# Side-chain chemistry at an acidic site on a Pseudomonas DUF3757 protein

A surface rich in carboxylates poses a chemical problem: its charged groups are well served by water, and a binder that covers them must make up for the water it displaces. The site considered here, on a DUF3757 domain-containing protein from Pseudomonas, spreads such groups across strands and loops, alongside exposed backbone and a few basic residues. The binder is a 69-residue helical minibinder. All structures and effects on binding described below come from computation, not experiment.

Target sequence: MQNRLATSLAVLTLALAGQAWAETPVLTATCPRAGDINQHPGSEGYTYDAKGPGGSQWTGENPETGIEYKVAFVSASYKASTQAVICDYEGDGDAGIRLTLKAVQDWKPSQDTDWKDGFCKSGETSRCGFSYSALITTQ

Starting binder sequence: NAEIKKALRRYLWFVDREFSDFKDRELLKEIAMAVFEQYLREHGLIRDEAELERIREYFRRYFDIYINQ

Structure prediction before any mutation:
């Protein structure tokens, strides 16, 4: 009886130790490609969305009416104060889109990117990749 | 005017990026608007007060949409 109990405690301890050193996976993402942005008419302009990582969604608005959204990616930003990634797109004339992904935990610039101090100026979304641990709001 | 709207969008994106930690967002709005108006005046881009008031209305609407994200 006591040998079984001691053996069981040792196995349980090893199982917990094995799980204790597992790291939270590091996830990666980029801003949506301009062609993957969906445009919807709103009451005072347009709303925009795109599929985000893990079933999330990039969302945004543009107050201008009647403008088709032929835009190209121009920059990305990370706002630590709101834990949001911002993606900015410009087109001809006054065309412009801003998309936001909220609740980005432990944001870090990816290696070999154009990020500098939370800002990434590039026409290529792949140059503005980032990593994060989760998409959740902390209280 | 499309040129002024484009300049406004770019300016507001810059303000949002550089002052994201500025907590009094209403104060930031008023300061940023005053600076933008002075820029337009100095470059001769405002011809009368009616145009200035339209620009102020666009500024406030764009600020509320872009900066409060």
């Amino acid at each position: 009886m006591q040998n079984r109990l001691a053996t069981s405690l040792a196995v349980l301890t090893l199982a917990l130790a094995g799980q204790a050193w597992a790291e939270t996976p590091v996830l990666t993402a980029t801003c949506p490609r301009a062609g993957d942005i969906n445009q919807h008419p709103g009451s005072e302009g347009y709303t925009y969305d795109a599929k985000g990582p893990g079933g999330s969604q990039w969302t945004g608005e543009n107050p201008e009416t009647g403008i088709e959204y032929k835009v190209a990616f121009v920059s990305a930003s990370y706002k630590a104060s709101t834990q949001a990634v911002i993606c900015d797109y410009e087109g001809d004339g006054d065309a412009g889109i801003r998309l936001t992904l909220k609740a980005v935990q432990d944001w870090k610039p990816s290696q070999d990117t154009d990020w500098k101090d939370g800002f990434c100026k590039s026409g290529e979304t792949s140059r503005c990749g980032f990593s994060y641990s989760a998409l959740i709001t902390t209280q | 005017n499309a040129e002024i709207k484009k300049a406004l969008r770019r300016y507001l994106w810059f303000v949002d990026r550089e002052f994201s930690d500025f907590k009094d967002r209403e104060l930031l709005k008023e300061i940023a608007m005053a600076v933008f108006e002075q820029y337009l005046r100095e470059h001769g881009l405002i011809r009368d007060e009616a145009e200035l008031e339209r620009i102020r209305e666009y500024f406030r609407r764009y600020f509320d949409i872009y900066i409060n994200q």

In the starting model, the binder's first helix lies against the target's D88, E90 and the loop around D94, while its third helix meets the target's P63, E64 and R98. Each design changes the best design so far and is compared with it.

## R61E/Y62L

The model suggests that R61E/Y62L leaves affinity lower than before. Both original side chains, in the third helix, rest against the target's P63, and Y62 hydrogen-bonds to the target's E64. The variant cannot be placed reliably. Losing the hydroxyl or adding negative charge near E64 could each be responsible.

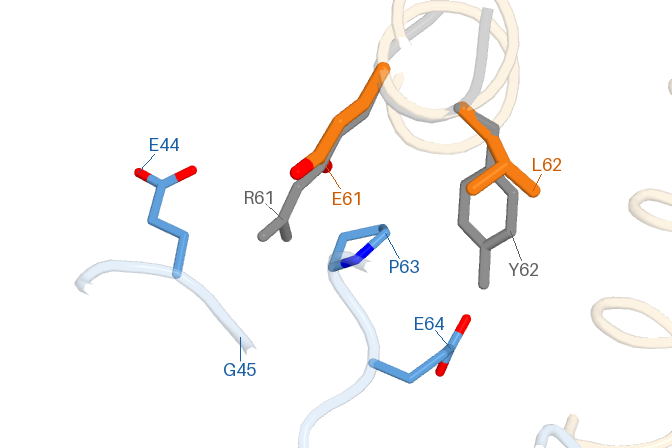
R61E/Y62L near the target's P63 and E64, with old side chains gray, new ones orange and target residues blue. Dashes in these pictures mark polar contacts in a single prediction; some don't hold up in repeat predictions, and the text doesn't count them.

## A2G/R17Y

Against the best design so far, A2G/R17Y likely loses on binding. In the first helix, A2 only grazes the target's D94, whereas R17 lies against the target's F119, a pairing suited to arginine's flat, charged head. The new complex is too uncertain to show which change matters.

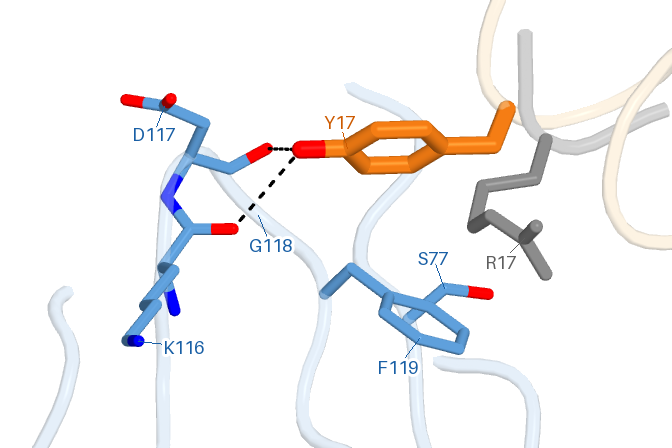
R17Y near the target's D117, G118 and F119.

## Y58F

One would expect the Y58F variant to bind about as tightly as the best design so far. With or without its hydroxyl, this third-helix ring makes only marginal contact with the target's E64, which may explain the indifference. The change is not kept.

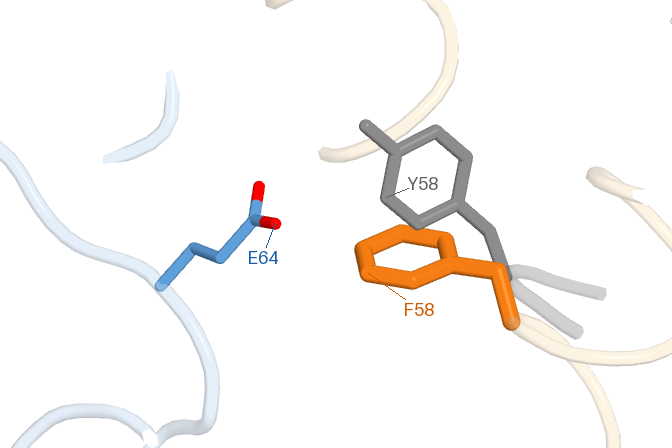
Y58F beside the target's E64.

## W13Y/S20A/I67V

For W13Y/S20A/I67V, the predicted verdict is weaker binding. Beforehand, W13 covers the target's D88, E90 and R98, and the loop residues S20 and I67 reach the target's K79, the latter only just. All three side chains shrink, but without a dependable model of the variant, the loss cannot be traced.

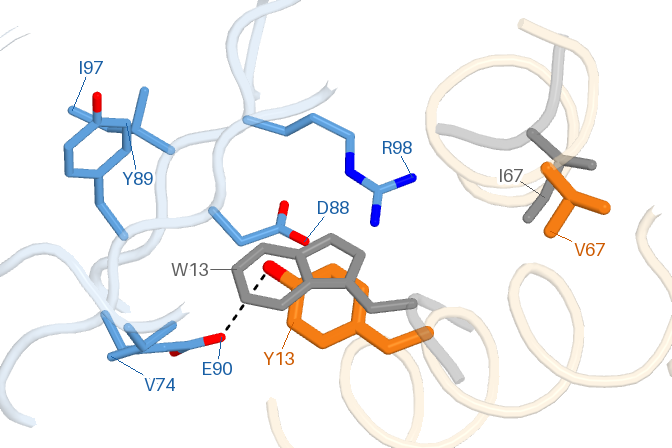
W13Y and I67V with the target's D88, E90 and R98.

## F14S

The binder is altered by F14S, and its predicted grip tightens. Neither phenylalanine nor serine at this first-helix position holds a consistent contact with the target, so the interface does not explain the gain. F14S is carried forward.

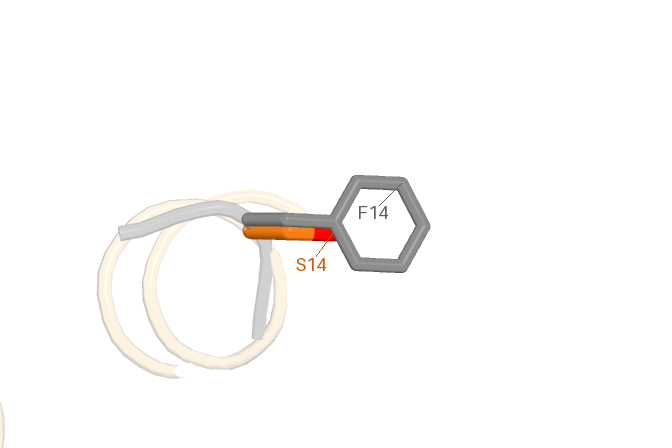
F14S, with no target residue close enough to be drawn.

## R9K

The model suggests that R9K leaves affinity far lower than before. From the first helix, R9 hydrogen-bonds to the backbone of the target's D94 and A95 and lies against G96. With lysine, no reliable binding arrangement emerges. In this sequence, preserving the charge appears insufficient, perhaps because arginine can donate hydrogen bonds over a wider span.

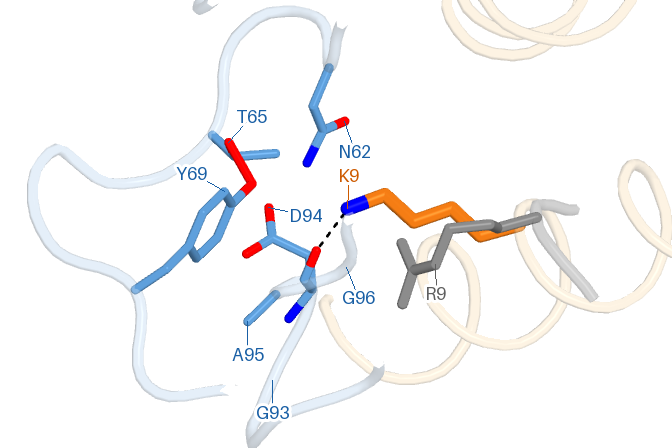
R9K near the target's D94, A95 and G96.

## W13R/Y62N/I65V

W13R/Y62N/I65V likely wins on binding, by a wide margin. R13 keeps tryptophan's contacts with the target's D88 and E90, gives up R98, and adds a salt bridge to E90. In the third helix, the binder's N62 stays against the target's P63 and adds a hydrogen bond to E64, while V65 keeps P63 but releases the target's E61. The binder's K6 also gains a salt bridge to the target's D92.

Better pairing with carboxylates plausibly contributes, although no single change can take the credit. All three are kept.

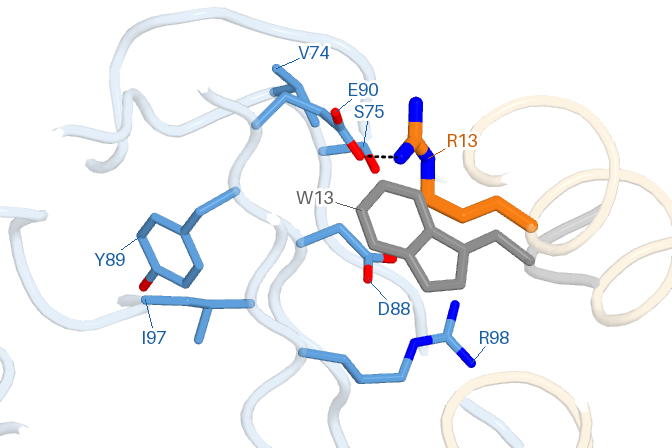
W13R beside the target's D88, E90 and R98.

## R9I/D21G

One would expect the R9I/D21G variant to bind much more weakly. By now R9 forms a salt bridge with the target's E90 and hydrogen-bonds to the backbone of G91 and G93. Isoleucine can do neither and makes no lasting contact. In the binder's loop, G21 loses only a light touch on the target's S81, so position 9 is the likelier cause.

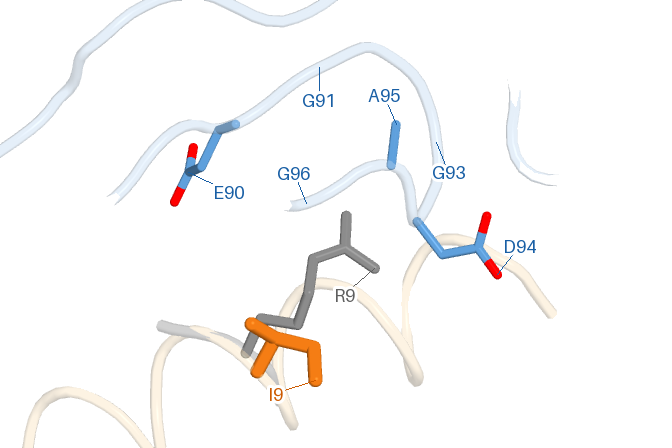
R9I near the target's E90, G91, G93 and D94.

## R9K/S20G

For R9K/S20G, the predicted verdict is stronger binding. K9 gives up arginine's bonds to the target's E90, G91 and G93 and instead hydrogen-bonds to the backbone of D94 and G96, while the binder's K6 picks up a salt bridge to E90. Position 20 merely brushes the target's K79 before and after.

Since R9K alone fares badly in the earlier sequence, its effect seems to depend on its surroundings, whether G20 or the changes kept in between. Both changes are carried forward.

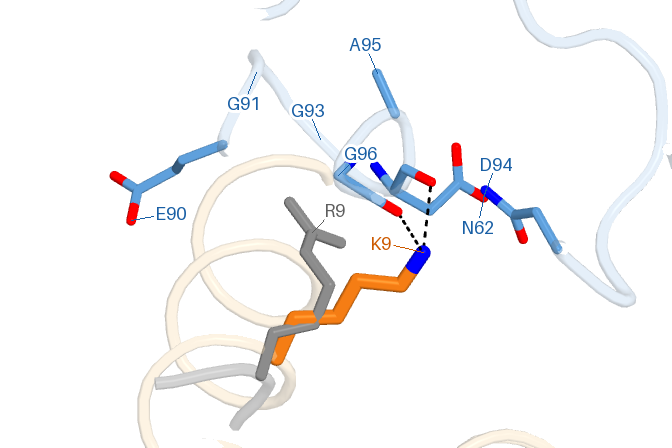
R9K with the target's E90, D94 and G96.

## K9I/R13W/Y58F

The binder is altered by K9I/R13W/Y58F, and its modelled grip loosens greatly. I9 loses the hydrogen bonds to the target's D94 and G96. W13 covers the target's V74, D88 and E90 but cannot form arginine's salt bridge, and F58 keeps the target's E64 while losing D94. Added hydrophobic surface seems a poor exchange for two positive charges here.

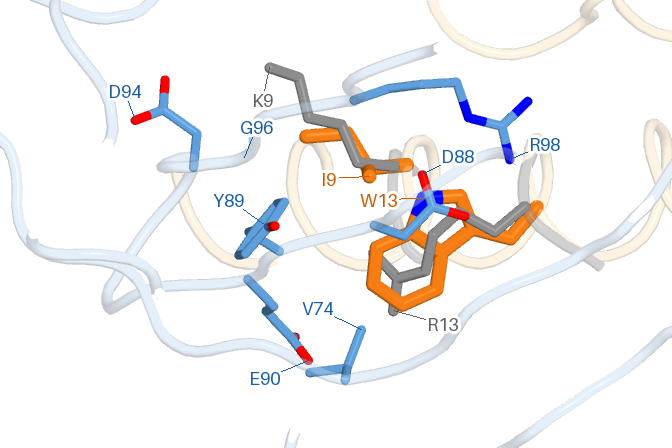
R13W and K9I with the target's D88, E90, D94 and G96.

## Y58F

The model suggests that Y58F alone now leaves affinity higher than before. The ring sits against the target's E64 and D94 in both versions, and the binder's N62 regains contact with the target's P63. Shedding a hydroxyl with no evident partner may matter more now that the ring is closer to the target, though the contacts say little. The change is kept.

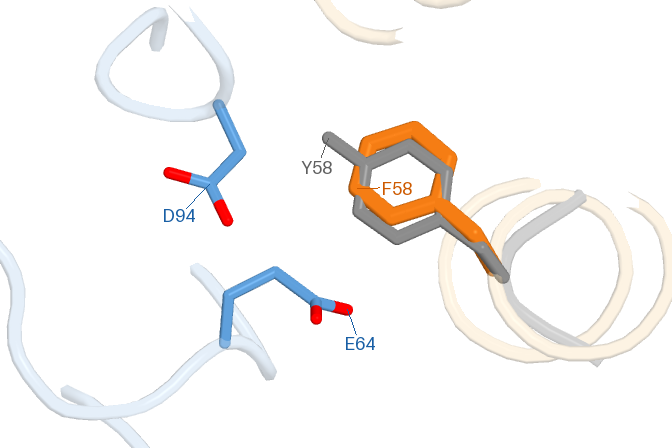
Y58F beside the target's E64 and D94.

## R10I/D21N/R61L

R10I/D21N/R61L likely loses heavily on binding. I10, in the first helix, forfeits a salt bridge to the target's E90. L61 stays against the target's P63 but forfeits one to E64. N21 preserves aspartate's hydrogen bond to the target's S81, which points to the two lost arginines as the probable cause.

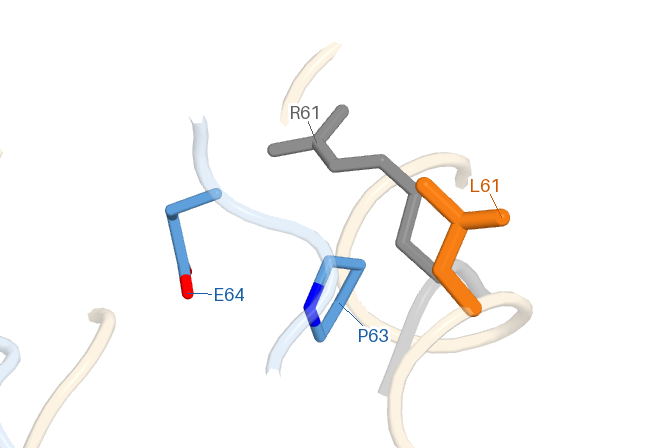
R61L beside the target's P63 and E64.

## A2S/R61E/Y66F

One would expect the A2S/R61E/Y66F variant to bind far less tightly. S2 moves closer to the target's G93, and F66, in the third helix, keeps tyrosine's contact and backbone hydrogen bond with the target's R98. The binder's E61, however, replaces a salt bridge to the target's E64 with a like charge. That reversal is the main suspect, although it is not tested alone.

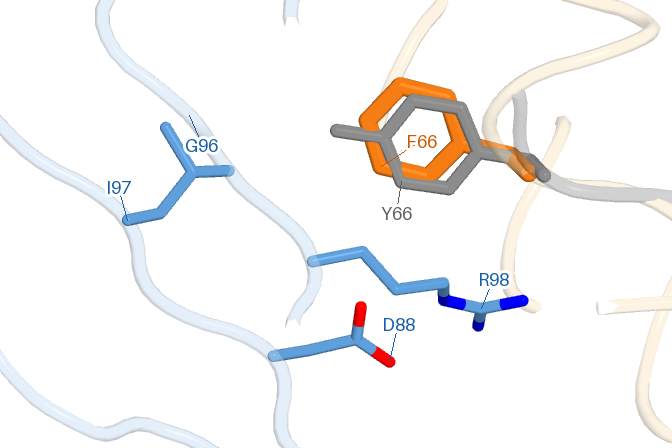
Y66F near the target's I97 and R98.

## R17L/V65R

For R17L/V65R, the predicted verdict is much weaker binding. The changes remove the arginine against the target's F119 and put a long, charged side chain where valine meets the target's E61 and P63. The resulting placement is too uncertain to separate their effects.

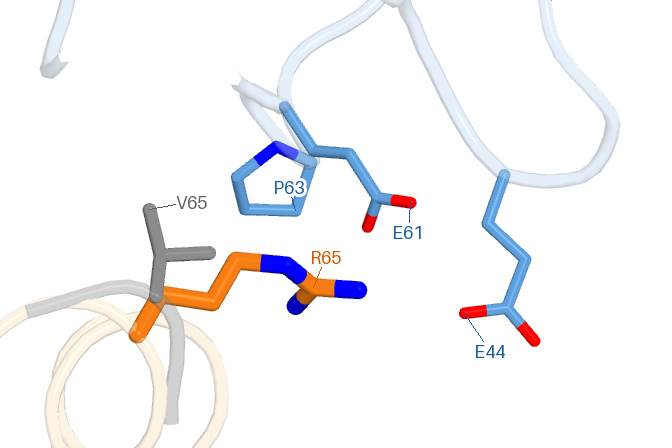
V65R near the target's E61 and P63.

## K9T

The binder is altered by K9T, and its predicted grip becomes far looser. Lysine hydrogen-bonds to the target's N62 and to the backbone of D94 and G96, while threonine holds no consistent contact. The binder's K6 also loses its hold on the target's G93. Polarity alone seems inadequate without reach and charge.

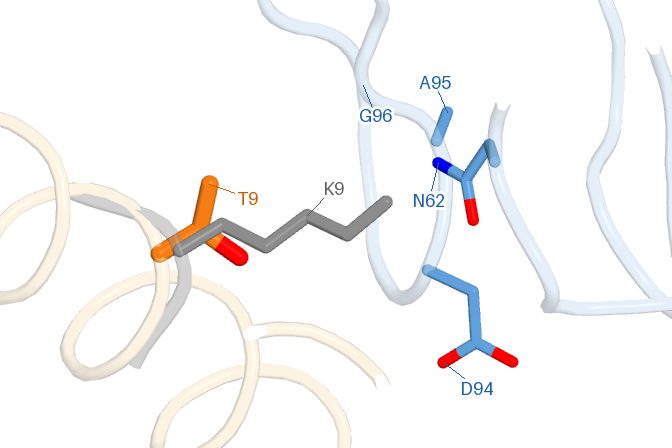
K9T near the target's N62, D94 and G96.

## Y66S

The model suggests that Y66S leaves affinity lower than before. The backbone hydrogen bond to the target's R98 survives, but the ring's contact with that residue disappears. This suggests that the aromatic side chain itself contributes, consistent with phenylalanine having preserved the contact.

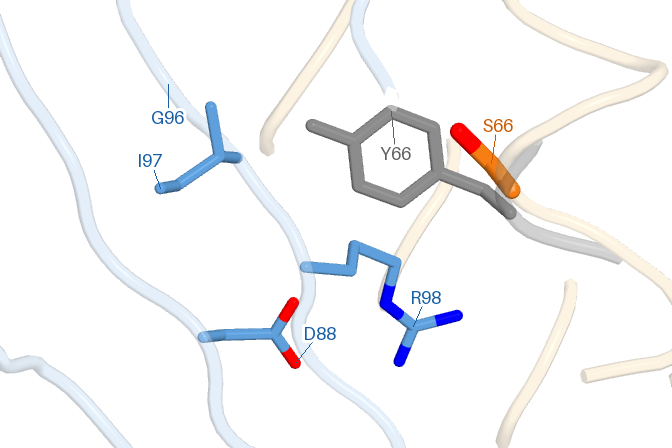
Y66S near the target's I97 and R98.

## K9F/V65R

K9F/V65R likely loses on binding, and by a large margin. F9 still touches the target's D94 and G96 but makes none of lysine's hydrogen bonds. R65 adds contact with the target's N62 and a hydrogen bond to the backbone of E61, while the binder's R61 leaves the target's P63. Either change may be costly, though position 9 has already proved sensitive.

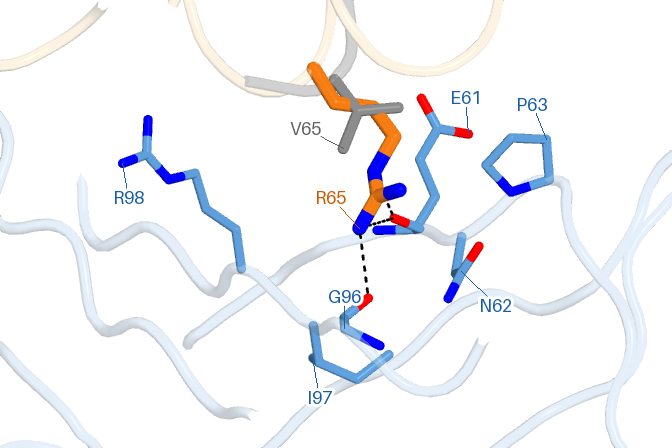
V65R beside the target's E61, N62 and P63.

## K9R

One would expect the K9R variant to bind more weakly. Arginine forms a salt bridge with the target's E90 and hydrogen-bonds to the backbone of G91, G93 and A95. It abandons lysine's bonds to the target's N62, D94 and G96, and the binder's K6 loses its backbone hydrogen bond to G93. With the binder's R10 and R13 already paired to E90, another partner there may not repay those losses.

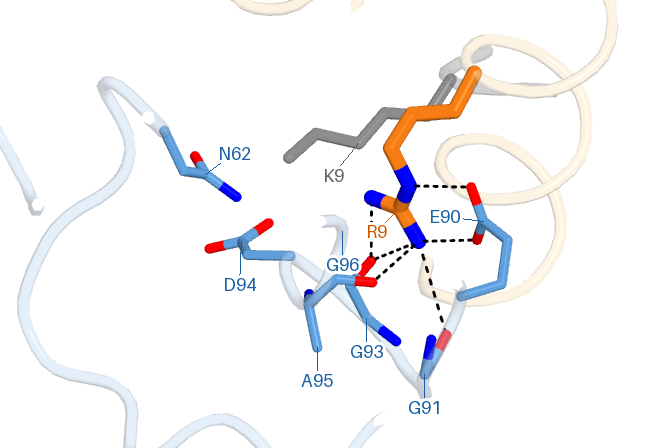
K9R with the target's N62, E90, G93 and D94.

## What the target wants from a binder

The best design overall carries R9K/W13R/F14S/S20G/Y58F/Y62N/I65V. It is predicted to bind far better than the starting design, and its interface is modelled with confidence.

Final binder sequence: NAEIKKALKRYLRSVDREFGDFKDRELLKEIAMAVFEQYLREHGLIRDEAELERIREFFRRNFDVYINQ

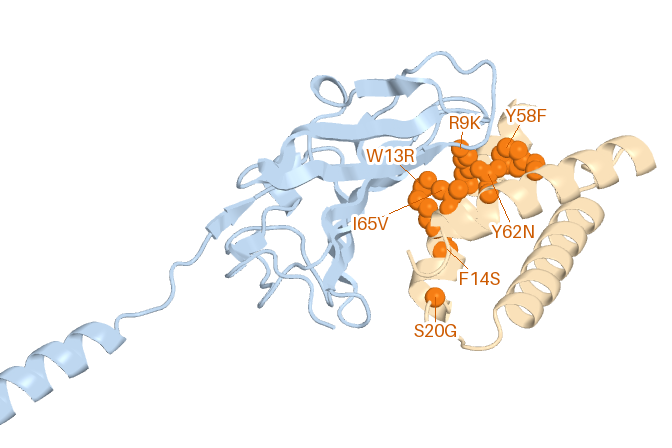
The final complex, with the target pale blue, the binder pale orange and side chains that differ from the start as orange spheres.

The predictions favor a positively charged first helix, with K5 pairing with the target's D94, K6 lying against G93, and R10 and R13 pairing with E90. Position 9 calls for a long, positive hydrogen-bond donor facing the target's loop backbone: lysine in the final sequence, although arginine does better in the earlier one. The binder's D16, bridging the target's K79 and R98, and its R17, against F119, complete this face. Serine is preferred to phenylalanine at position 14, for reasons the contacts do not reveal.

In the third helix, the predictions favor phenylalanine at 58 against the target's E64 and D94, and a ring at 66 against R98. The best design also places arginine at 61 and asparagine at 62 beside the target's E64, and a compact valine at 65 against P63, though these are supported only in combination.

The predictions argue against short or hydrophobic side chains at binder position 9 and against losing the ring at 66. With less certainty, because the changes come in groups, they also disfavor replacing the arginines at 10, 13, 17 or 61, and introducing arginine at 65.